Client: The target is S-adenosylmethionine decarboxylase from the Parcubacteria group: MSHPLSFQDQWGKSAAIDLHDCEHDRVNNKELLENFVKEVIEVVNMQAHGPCHIDRFGAGNLEGYSAIQFIETSSITVHLDEVANRAYIDIFSCKDFDANVALEFCQKYFGAKTTKMTVLDR

The starting nanobody is: EVQLVESGGGLVQPGGSLTLSCAASGSTISKLFMAWYRQAPGKKRELVAGISSGGWAVYMDSVKGRFTISRDNAKNSVYLQMNSLRAEDTAVYYCAAWDSRGAPTVYWGQGTLVTVSS

The predicted pose of the binder on its target:
């Protein structure tokens, strides 16, 4: 990927994906989260760089599992809110990807009834 | 390390159906993401449908409800069932595979032409 010459040149893309009304059993499980990260990397045609880091933290209603995965072209992060049955996924990459395809996969995987996505040129 | 051979393309009228097949050899596809791309003249190659090693299928918006991707790991093959075909589906269709666990290599088939015309 060539270096952008100005702020008008696109270096990459971010997709911020918000999932609401997810299936509870899909958002409270460490193994399912680890598998999600493996599958979404396949879906967006990326390559993992190093291990996926998954931990459980947060205070009160915000306690839940989170994941961060470096990819060869930047990162994917996931935060699960098991109390509200929500999931928040950020895909940030200097390699292009189909954000709508990623959204479809994310919605199916977590069983979300409604979604919101913001796509940023970077 | 994996070779992909497409078949099933041809001329079909609008509203018709076709099944594309992709036979893989050299390695099993069980751990690979498998996909169909298409390229119309003067346009970028675009992802049509994909299916993960875990069986999760994804589709571009314009083909949802009309196309179905499937994999048969025992036959080392991937299929694209295309229904309710439209003129805008006319393109060369390519089978593709990649392994997200290893080196960033995308394997491509030779392509098969689908023409939708009355």
């Amino acid at each position: 990927m060539s270096h952008p010459l100005s702020f008008q040149d696109q270096w990459g893309k971010s997709a911020a994906i918000d999932l609401h009304d997810c299936e509870h059993d899909r958002v409270n499980n460490k193994e399912l989260l680890e598998n999600f990260v493996k599958e979404v990397i396949e879906v967006v045609n990326m390559q993992a760089h190093g291990p996926c880091h998954i931990d459980r933290f947060g205070a009160g209603n915000l306690e839940g599992y989170s994941a961060i995965q470096f990819i060869e072209t930047s990162s994917i992060t996931v935060h699960l809110d098991e109390v509200a049955n929500r999931a928040y996924i950020d895909i940030f990459s200097c390699k292009d990807f189909d954000a709508n395809v990623a959204l479809e996969f994310c919605q199916k995987y977590f069983g979300a009834k409604t979604t919101k996505m913001t796509v940023l040129d970077r | 390390e994996v070779q992909l051979v497409e078949s099933g393309g041809g001329l079909v009228q609008p509203g018709g159906s076709l099944t594309l097949s992709c036979a893989a050899s050299g390695s099993t596809i069980s751990k690979l993401f498998m996909a169909w791309y298409r390229q119309a003249p003067g346009k970028k190659r675009e992802l049509v449908a994909g299916i993960s090693s875990g069986g999760w299928a994804v589709y571009m918006d314009s083909v949802k409800g009309r196309f179905t991707i499937s994999r048969d790991n025992a036959k080392n093959s991937v299929y694209l069932q295309m229904n309710s075909l439209r003129a805008e589906d006319t393109a060369v269709y390519y089978c593709a595979a990649w392994d997200s666990r290893g080196a960033p290599t995308v394997y491509w088939g030779q392509g098969t032409l689908v023409t939708v015309s009355s």

How does it sit?

Consultant: All structures and outcomes here are computed, with no experimental confirmation. Numbering runs sequentially along each chain, without an antibody scheme.

The binder's CDR2 lies against two helical stretches. Its Trp56 and Val58 cover a largely hydrophobic patch of target Val43, Val101, Phe105 and Tyr109, while Ser52 and Ser53 hydrogen-bond to target Glu39 and Glu42, respectively. Phe33 of CDR1 rests on target Glu42 and Val43, and CDR3 reaches the target's Asn45 loop.

Client: What does Val58Ile do?

Consultant: It ranks about level with the start, which remains the incumbent. This CDR2 side chain keeps target Val101 and Phe105 and trades Val43 for Glu104, so the extra carbon seems only to redistribute packing.

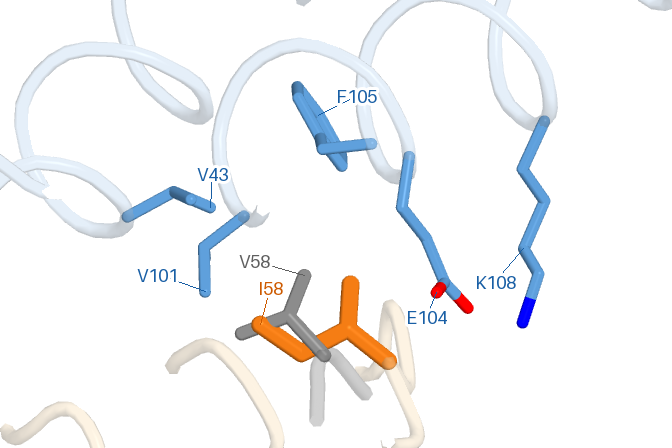
Val58Ile, old side chain gray and new orange, with target Val43, Val101, Glu104 and Phe105 in blue. Throughout, dashed lines are the polar contacts of just the one model drawn; only those that persist from model to model count as bonds in the text.

Client: And Leu32Val, in CDR1?

Consultant: The calculation disfavors it. Leucine only grazes target Glu42, and the variant has no reliable pose, so contacts don't explain the loss.

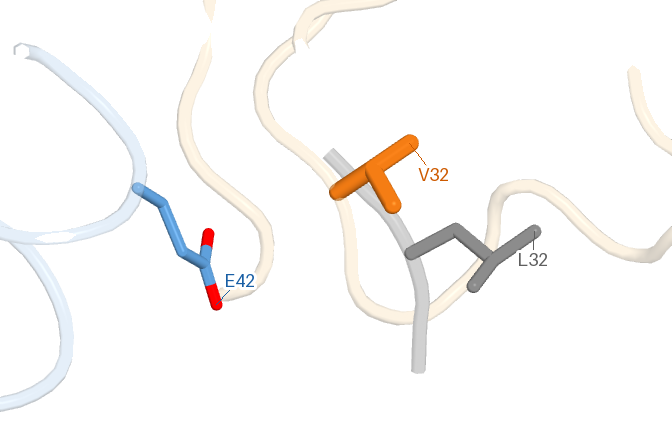
Leu32Val beside target Glu42.

Client: What about Val58Phe/Trp98Tyr?

Consultant: The pair ranks lower. It enlarges a side chain on the hydrophobic patch and replaces the CDR3 tryptophan that hydrogen-bonds to target Asn45 and the Glu42 backbone. The new pose is uncertain, and this variant cannot separate the swaps.

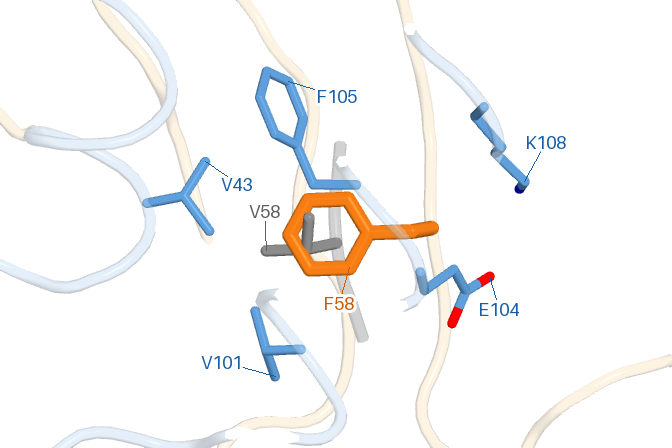
Val58Phe among target Val43, Val101 and Phe105.

Client: Asp99Ser/Gly102Tyr, both in CDR3?

Consultant: That is computed to be unfavorable. Both original residues merely brush target Gln47. Losing glycine's flexibility might disturb the loop, but the variant cannot be placed reliably, and either swap could be responsible.

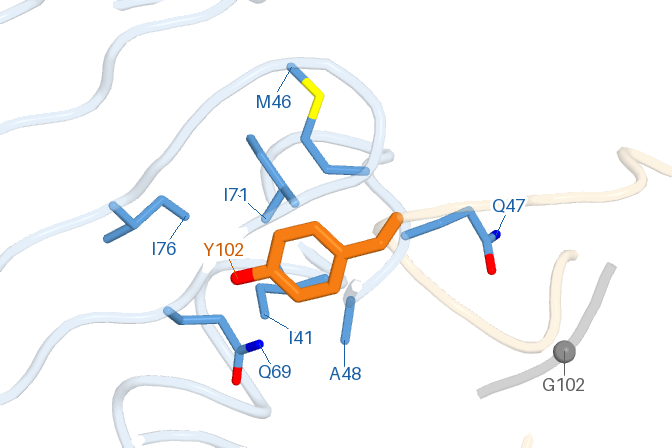
Gly102Tyr overlaid on the earlier pose, near target Met46, Gln47 and Ala48.

Client: How does Ser100Ala fare?

Consultant: It is predicted to destabilize the complex. The CDR3 serine lies against target Glu42, where a small polar group may suit better than a methyl, though alanine's placement is unclear.

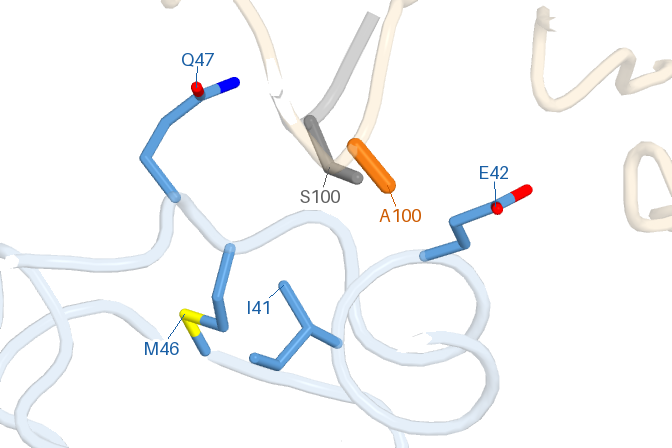
Ser100Ala overlaid on the earlier pose, near target Ile41 and Glu42.

Client: And Trp98Tyr alone?

Consultant: It ranks lower. Tyrosine may not reproduce the tryptophan's hydrogen bonds to target Glu42 and Asn45 in this setting, but there is no dependable pose to check.

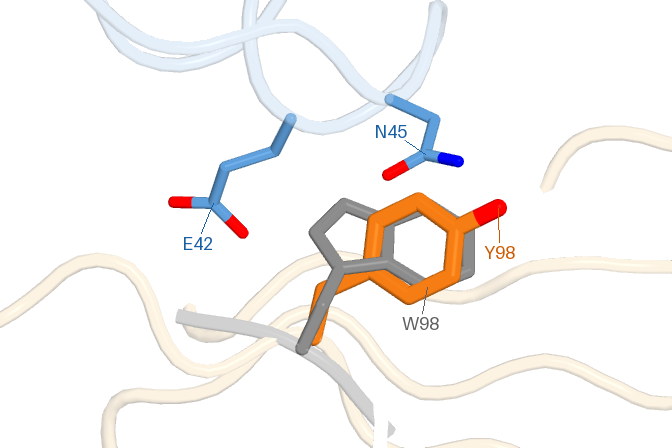
Trp98Tyr overlaid on the earlier pose, beside target Glu42 and Asn45.

Client: Val106Ser, further along CDR3?

Consultant: The swap is disfavored. Valine hardly reaches target Asn45 and the variant's placement is doubtful, leaving no clear explanation at the interface.

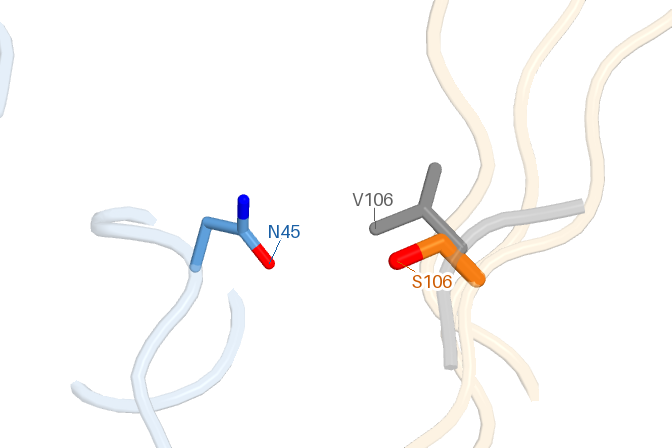
Val106Ser overlaid on the earlier pose, near target Asn45.

Client: What happens with Ser52Thr?

Consultant: It is predicted to stabilize the complex greatly and becomes the incumbent. Threonine keeps the CDR2 hydrogen bond to target Glu39 and adds packing against Glu39 and Glu42, while binder Trp98 gains packing with target Glu42 and Met46. The added methyl probably fills space without sacrificing the hydroxyl.

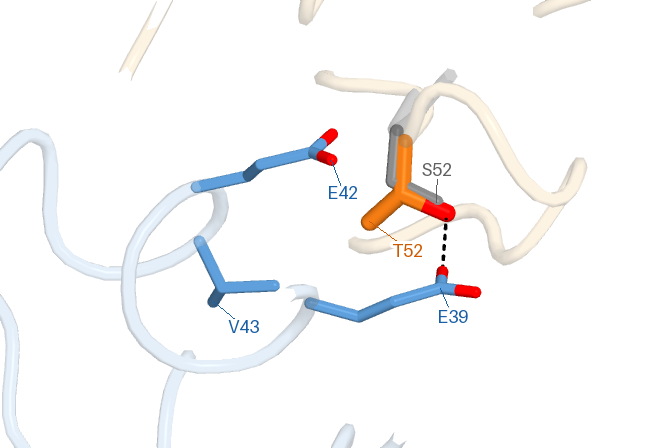
Ser52Thr with target Glu39, Glu42 and Val43.

Client: Phe33Leu/Trp98Val on that background?

Consultant: It ranks far lower. Two aromatic rings go, one from target Glu42 and Val43, the other from Glu42, Asn45 and Met46. Lost packing is plausible, but the pose is unresolved and the swaps' shares are unknown.

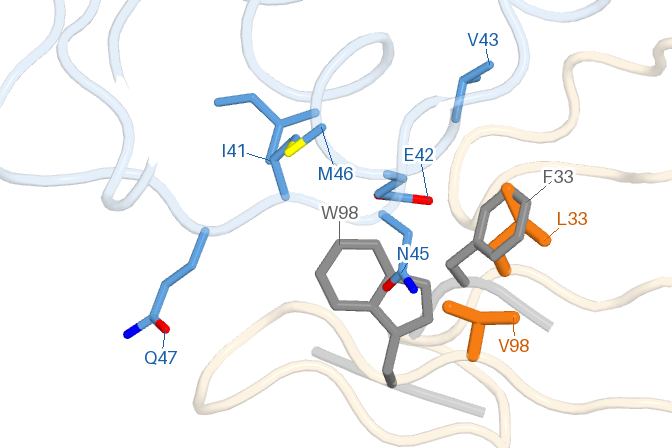
Phe33Leu/Trp98Val with target Glu42, Val43, Asn45 and Met46.

Client: What about Val58Phe by itself?

Consultant: The calculation favors it, and it joins Thr52 in the incumbent. Valine touches target Val101 and Phe105, whereas the ring touches only Val101. Binder Trp56 exchanges target Tyr109 for Val43 and Val101, and binder Lys31 gains a backbone hydrogen bond to target Lys38. Meanwhile, binder Ala57 and Lys64 lose their links to target Lys108 and Glu104. The benefit may come from this wider repacking.

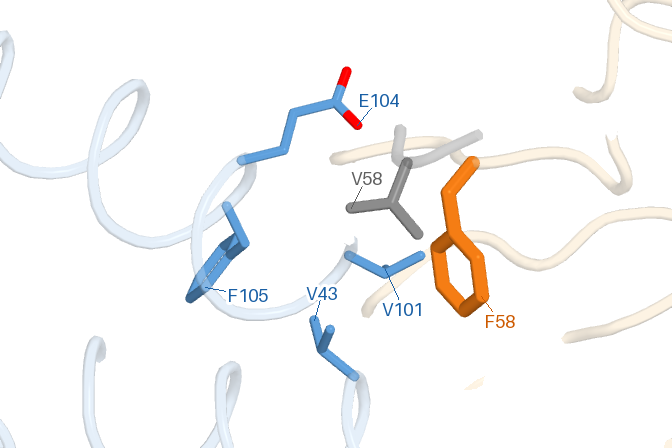
Val58Phe facing target Val43, Val101, Glu104 and Phe105.

Client: And Ser100Asn?

Consultant: It is computed to be strongly unfavorable. The serine now contacts target Ile41, Gln47 and Ala48; asparagine adds Glu42 and a hydrogen bond to the Met46 backbone. However, binder Lys31 and Asp99 both lose target Lys38, and binder Arg101 leaves target Ala48. Accommodating the amide may cost more than it gains.

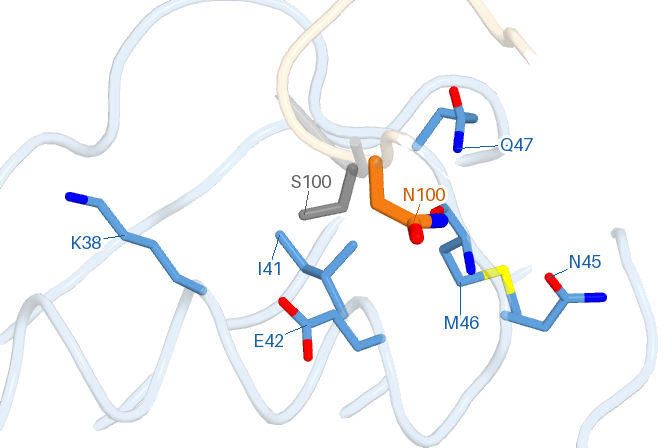
Ser100Asn near target Lys38, Ile41, Glu42 and Met46.

Client: How about Trp98Gln?

Consultant: The ranking is essentially unchanged, so the incumbent stays. Packing against target Asn45 gives way to a hydrogen bond with Gln47, and binder Asp99 loses its salt bridge to target Lys38. The large ring appears dispensable in this background.

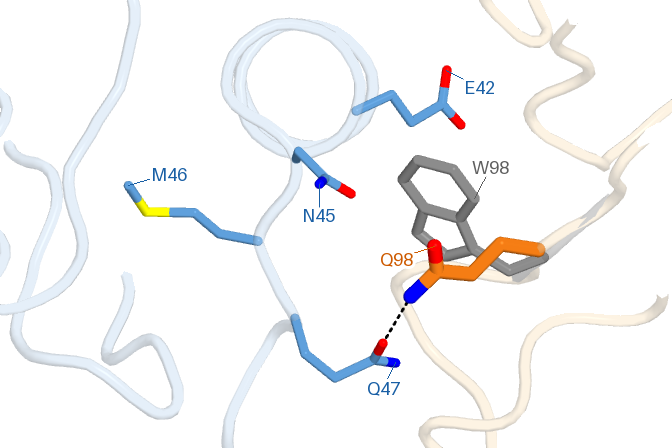
Trp98Gln beside target Asn45 and Gln47.

Client: Trp56Arg, in CDR2?

Consultant: It is predicted to destabilize the complex severely. Tryptophan covers target Val43, Val101, Glu104 and Phe105. In a shifted pose, arginine lies along target Phe105 and Tyr109 and pairs with Glu39, but approaches the positive Arg26. Binder Thr52 also loses its hold on target Glu39 and Glu42. Repulsion and that disruption probably outweigh the new salt bridge.

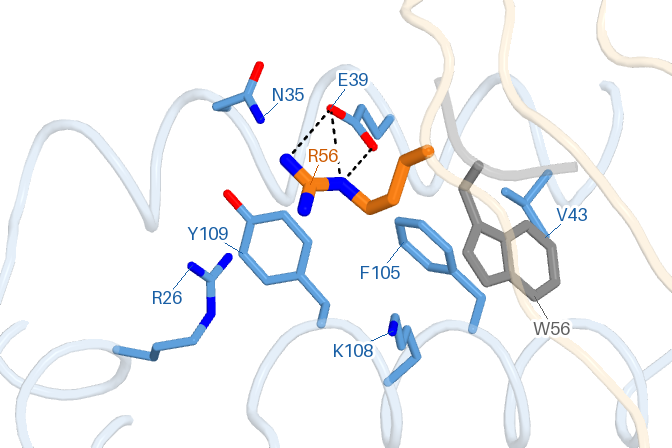
Trp56Arg with target Arg26, Glu39, Phe105 and Tyr109.

Client: What does Asp99Ala do?

Consultant: It ranks far lower. The backbone hydrogen bond to target Gln47 survives, but the salt bridge to Lys38 goes, as does binder Lys31's bond to that lysine. The charge seems important in this pose, and a new bond from binder Arg101 to the target's Gly50 backbone apparently cannot compensate.

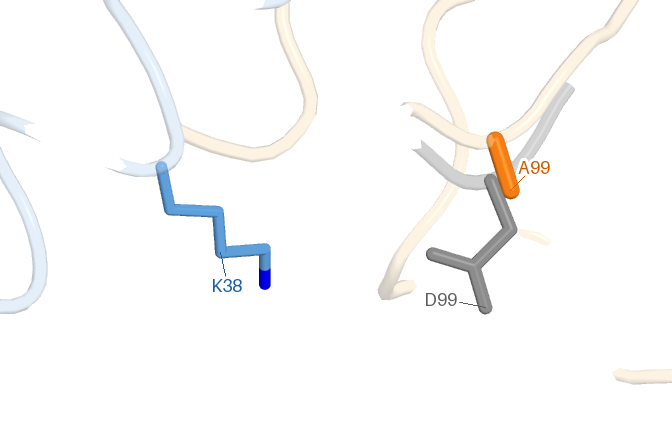
Asp99Ala beside target Lys38.

Client: And Trp56Val/Trp98Thr?

Consultant: The pair is computed to be favorable, and both swaps carry forward. The pose shifts, with Val56 on target Phe105 and Tyr109 and Thr98 still against target Asn45. Binder Phe33, Leu47 and Thr52 gain packing with target Val43, Val101 and Phe105, respectively, although the links to target Lys38 and Thr52's contact with target Glu42 disappear. Smaller side chains may let the nanobody settle differently, but neither earns separate credit.

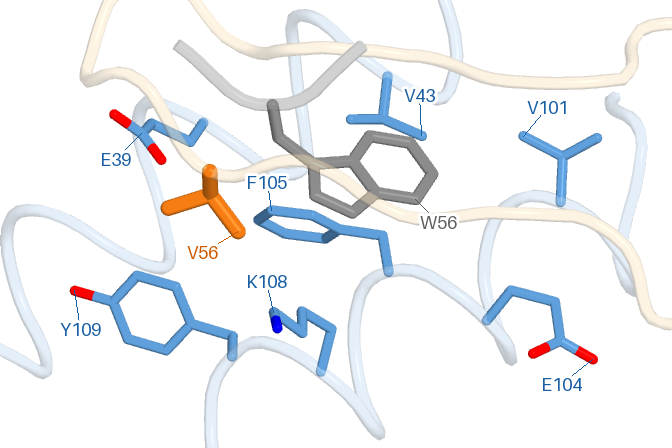
Trp56Val among target Val43, Val101, Phe105 and Tyr109.

Client: Ser100Asp?

Consultant: It is computed to be neutral and isn't kept. Serine now only skims the target around Ile41 and the Asn45 loop. Aspartate rests against target Glu42, where like charge may offset the added contact.

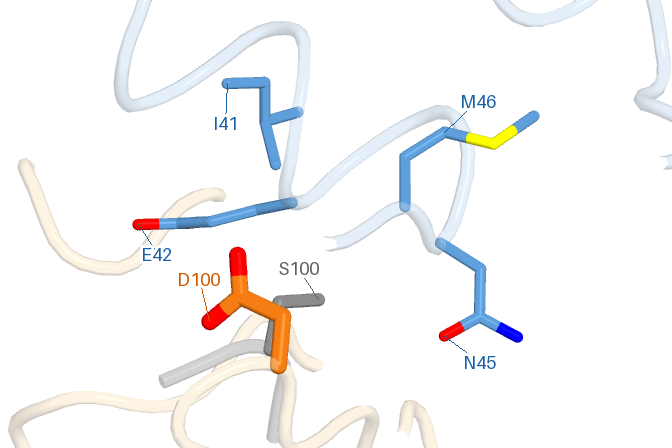
Ser100Asp near target Ile41, Glu42, Asn45 and Met46.

Client: What about Phe33Gln/Phe58Arg?

Consultant: The calculation strongly disfavors it. Binder Phe33 covers target Glu42 and Val43, and binder Phe58 now spans target Val43, Val101, Glu104, Phe105 and Lys108. Polar replacements probably suit this greasy surface poorly, though no trustworthy pose emerges and the swaps aren't separated.

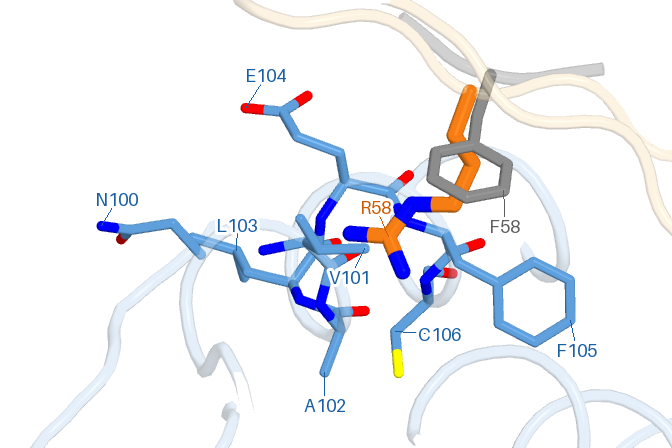
Phe58Arg overlaid on the earlier pose, near target Val101, Glu104 and Phe105.

Client: And Tyr59Asp/Thr98Leu?

Consultant: It ranks higher and becomes the incumbent. Position 59 in CDR2 scarcely meets target Glu104 either way, and leucine, like threonine, leans on target Asn45. Binder Val56 gains packing with target Lys108, and binder Ser100 gains a hydrogen bond to target Asn45. The benefit may be indirect and cannot be assigned to either swap.

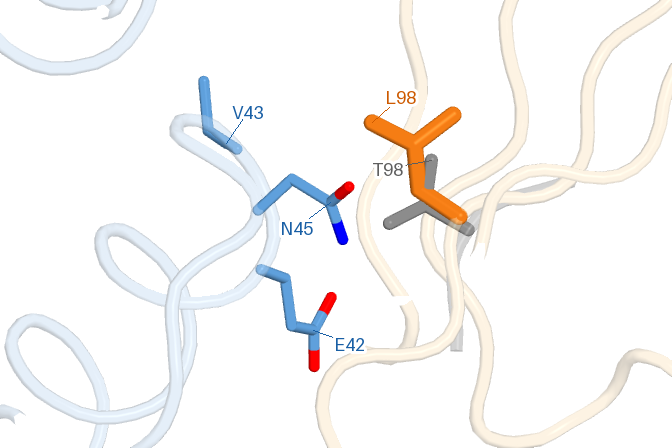
Thr98Leu beside target Glu42, Val43 and Asn45.

Client: Which design is best overall?

Consultant: It carries Ser52Thr/Trp56Val/Val58Phe/Tyr59Asp/Trp98Leu and ranks far above the start, with a confidently predicted interface: EVQLVESGGGLVQPGGSLTLSCAASGSTISKLFMAWYRQAPGKKRELVAGITSGGVAFDMDSVKGRFTISRDNAKNSVYLQMNSLRAEDTAVYYCAALDSRGAPTVYWGQGTLVTVSS

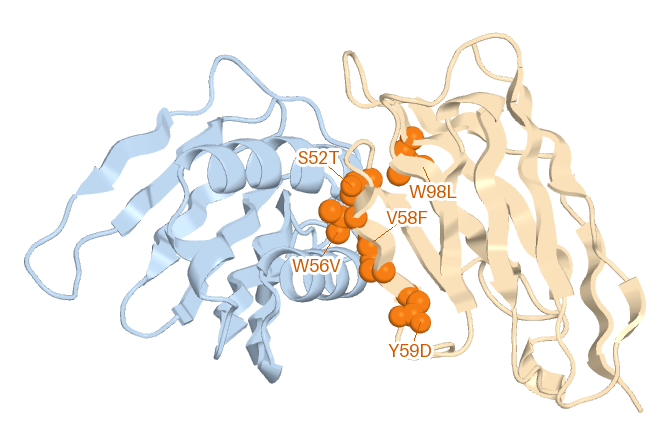
The final complex, target pale blue and binder pale orange, with side chains that differ from the start as orange spheres.

Client: So what does this target want from a binder?

Consultant: The predictions favor hydrophobic cover for target Val43, Val101 and Phe105, supplied by binder Phe33, Leu47, Val56 and Phe58. Beside that patch, they favor small hydroxyl side chains, with Thr52 and Ser53 bonding to target Glu39 and Glu42, while binder Lys64 pairs with target Glu104. At the target's Asn45 loop, binder Leu98 provides packing and Ser100 hydrogen bonds. Neither 56 nor 98 needs tryptophan in the final setting.

They disfavor arginine at binder position 56, polar replacement of Phe33 and Phe58 together, tyrosine at 98, and alanine or asparagine at 100, at least in the backgrounds tried. They also favor keeping binder Asp99 when the pose lets it reach target Lys38.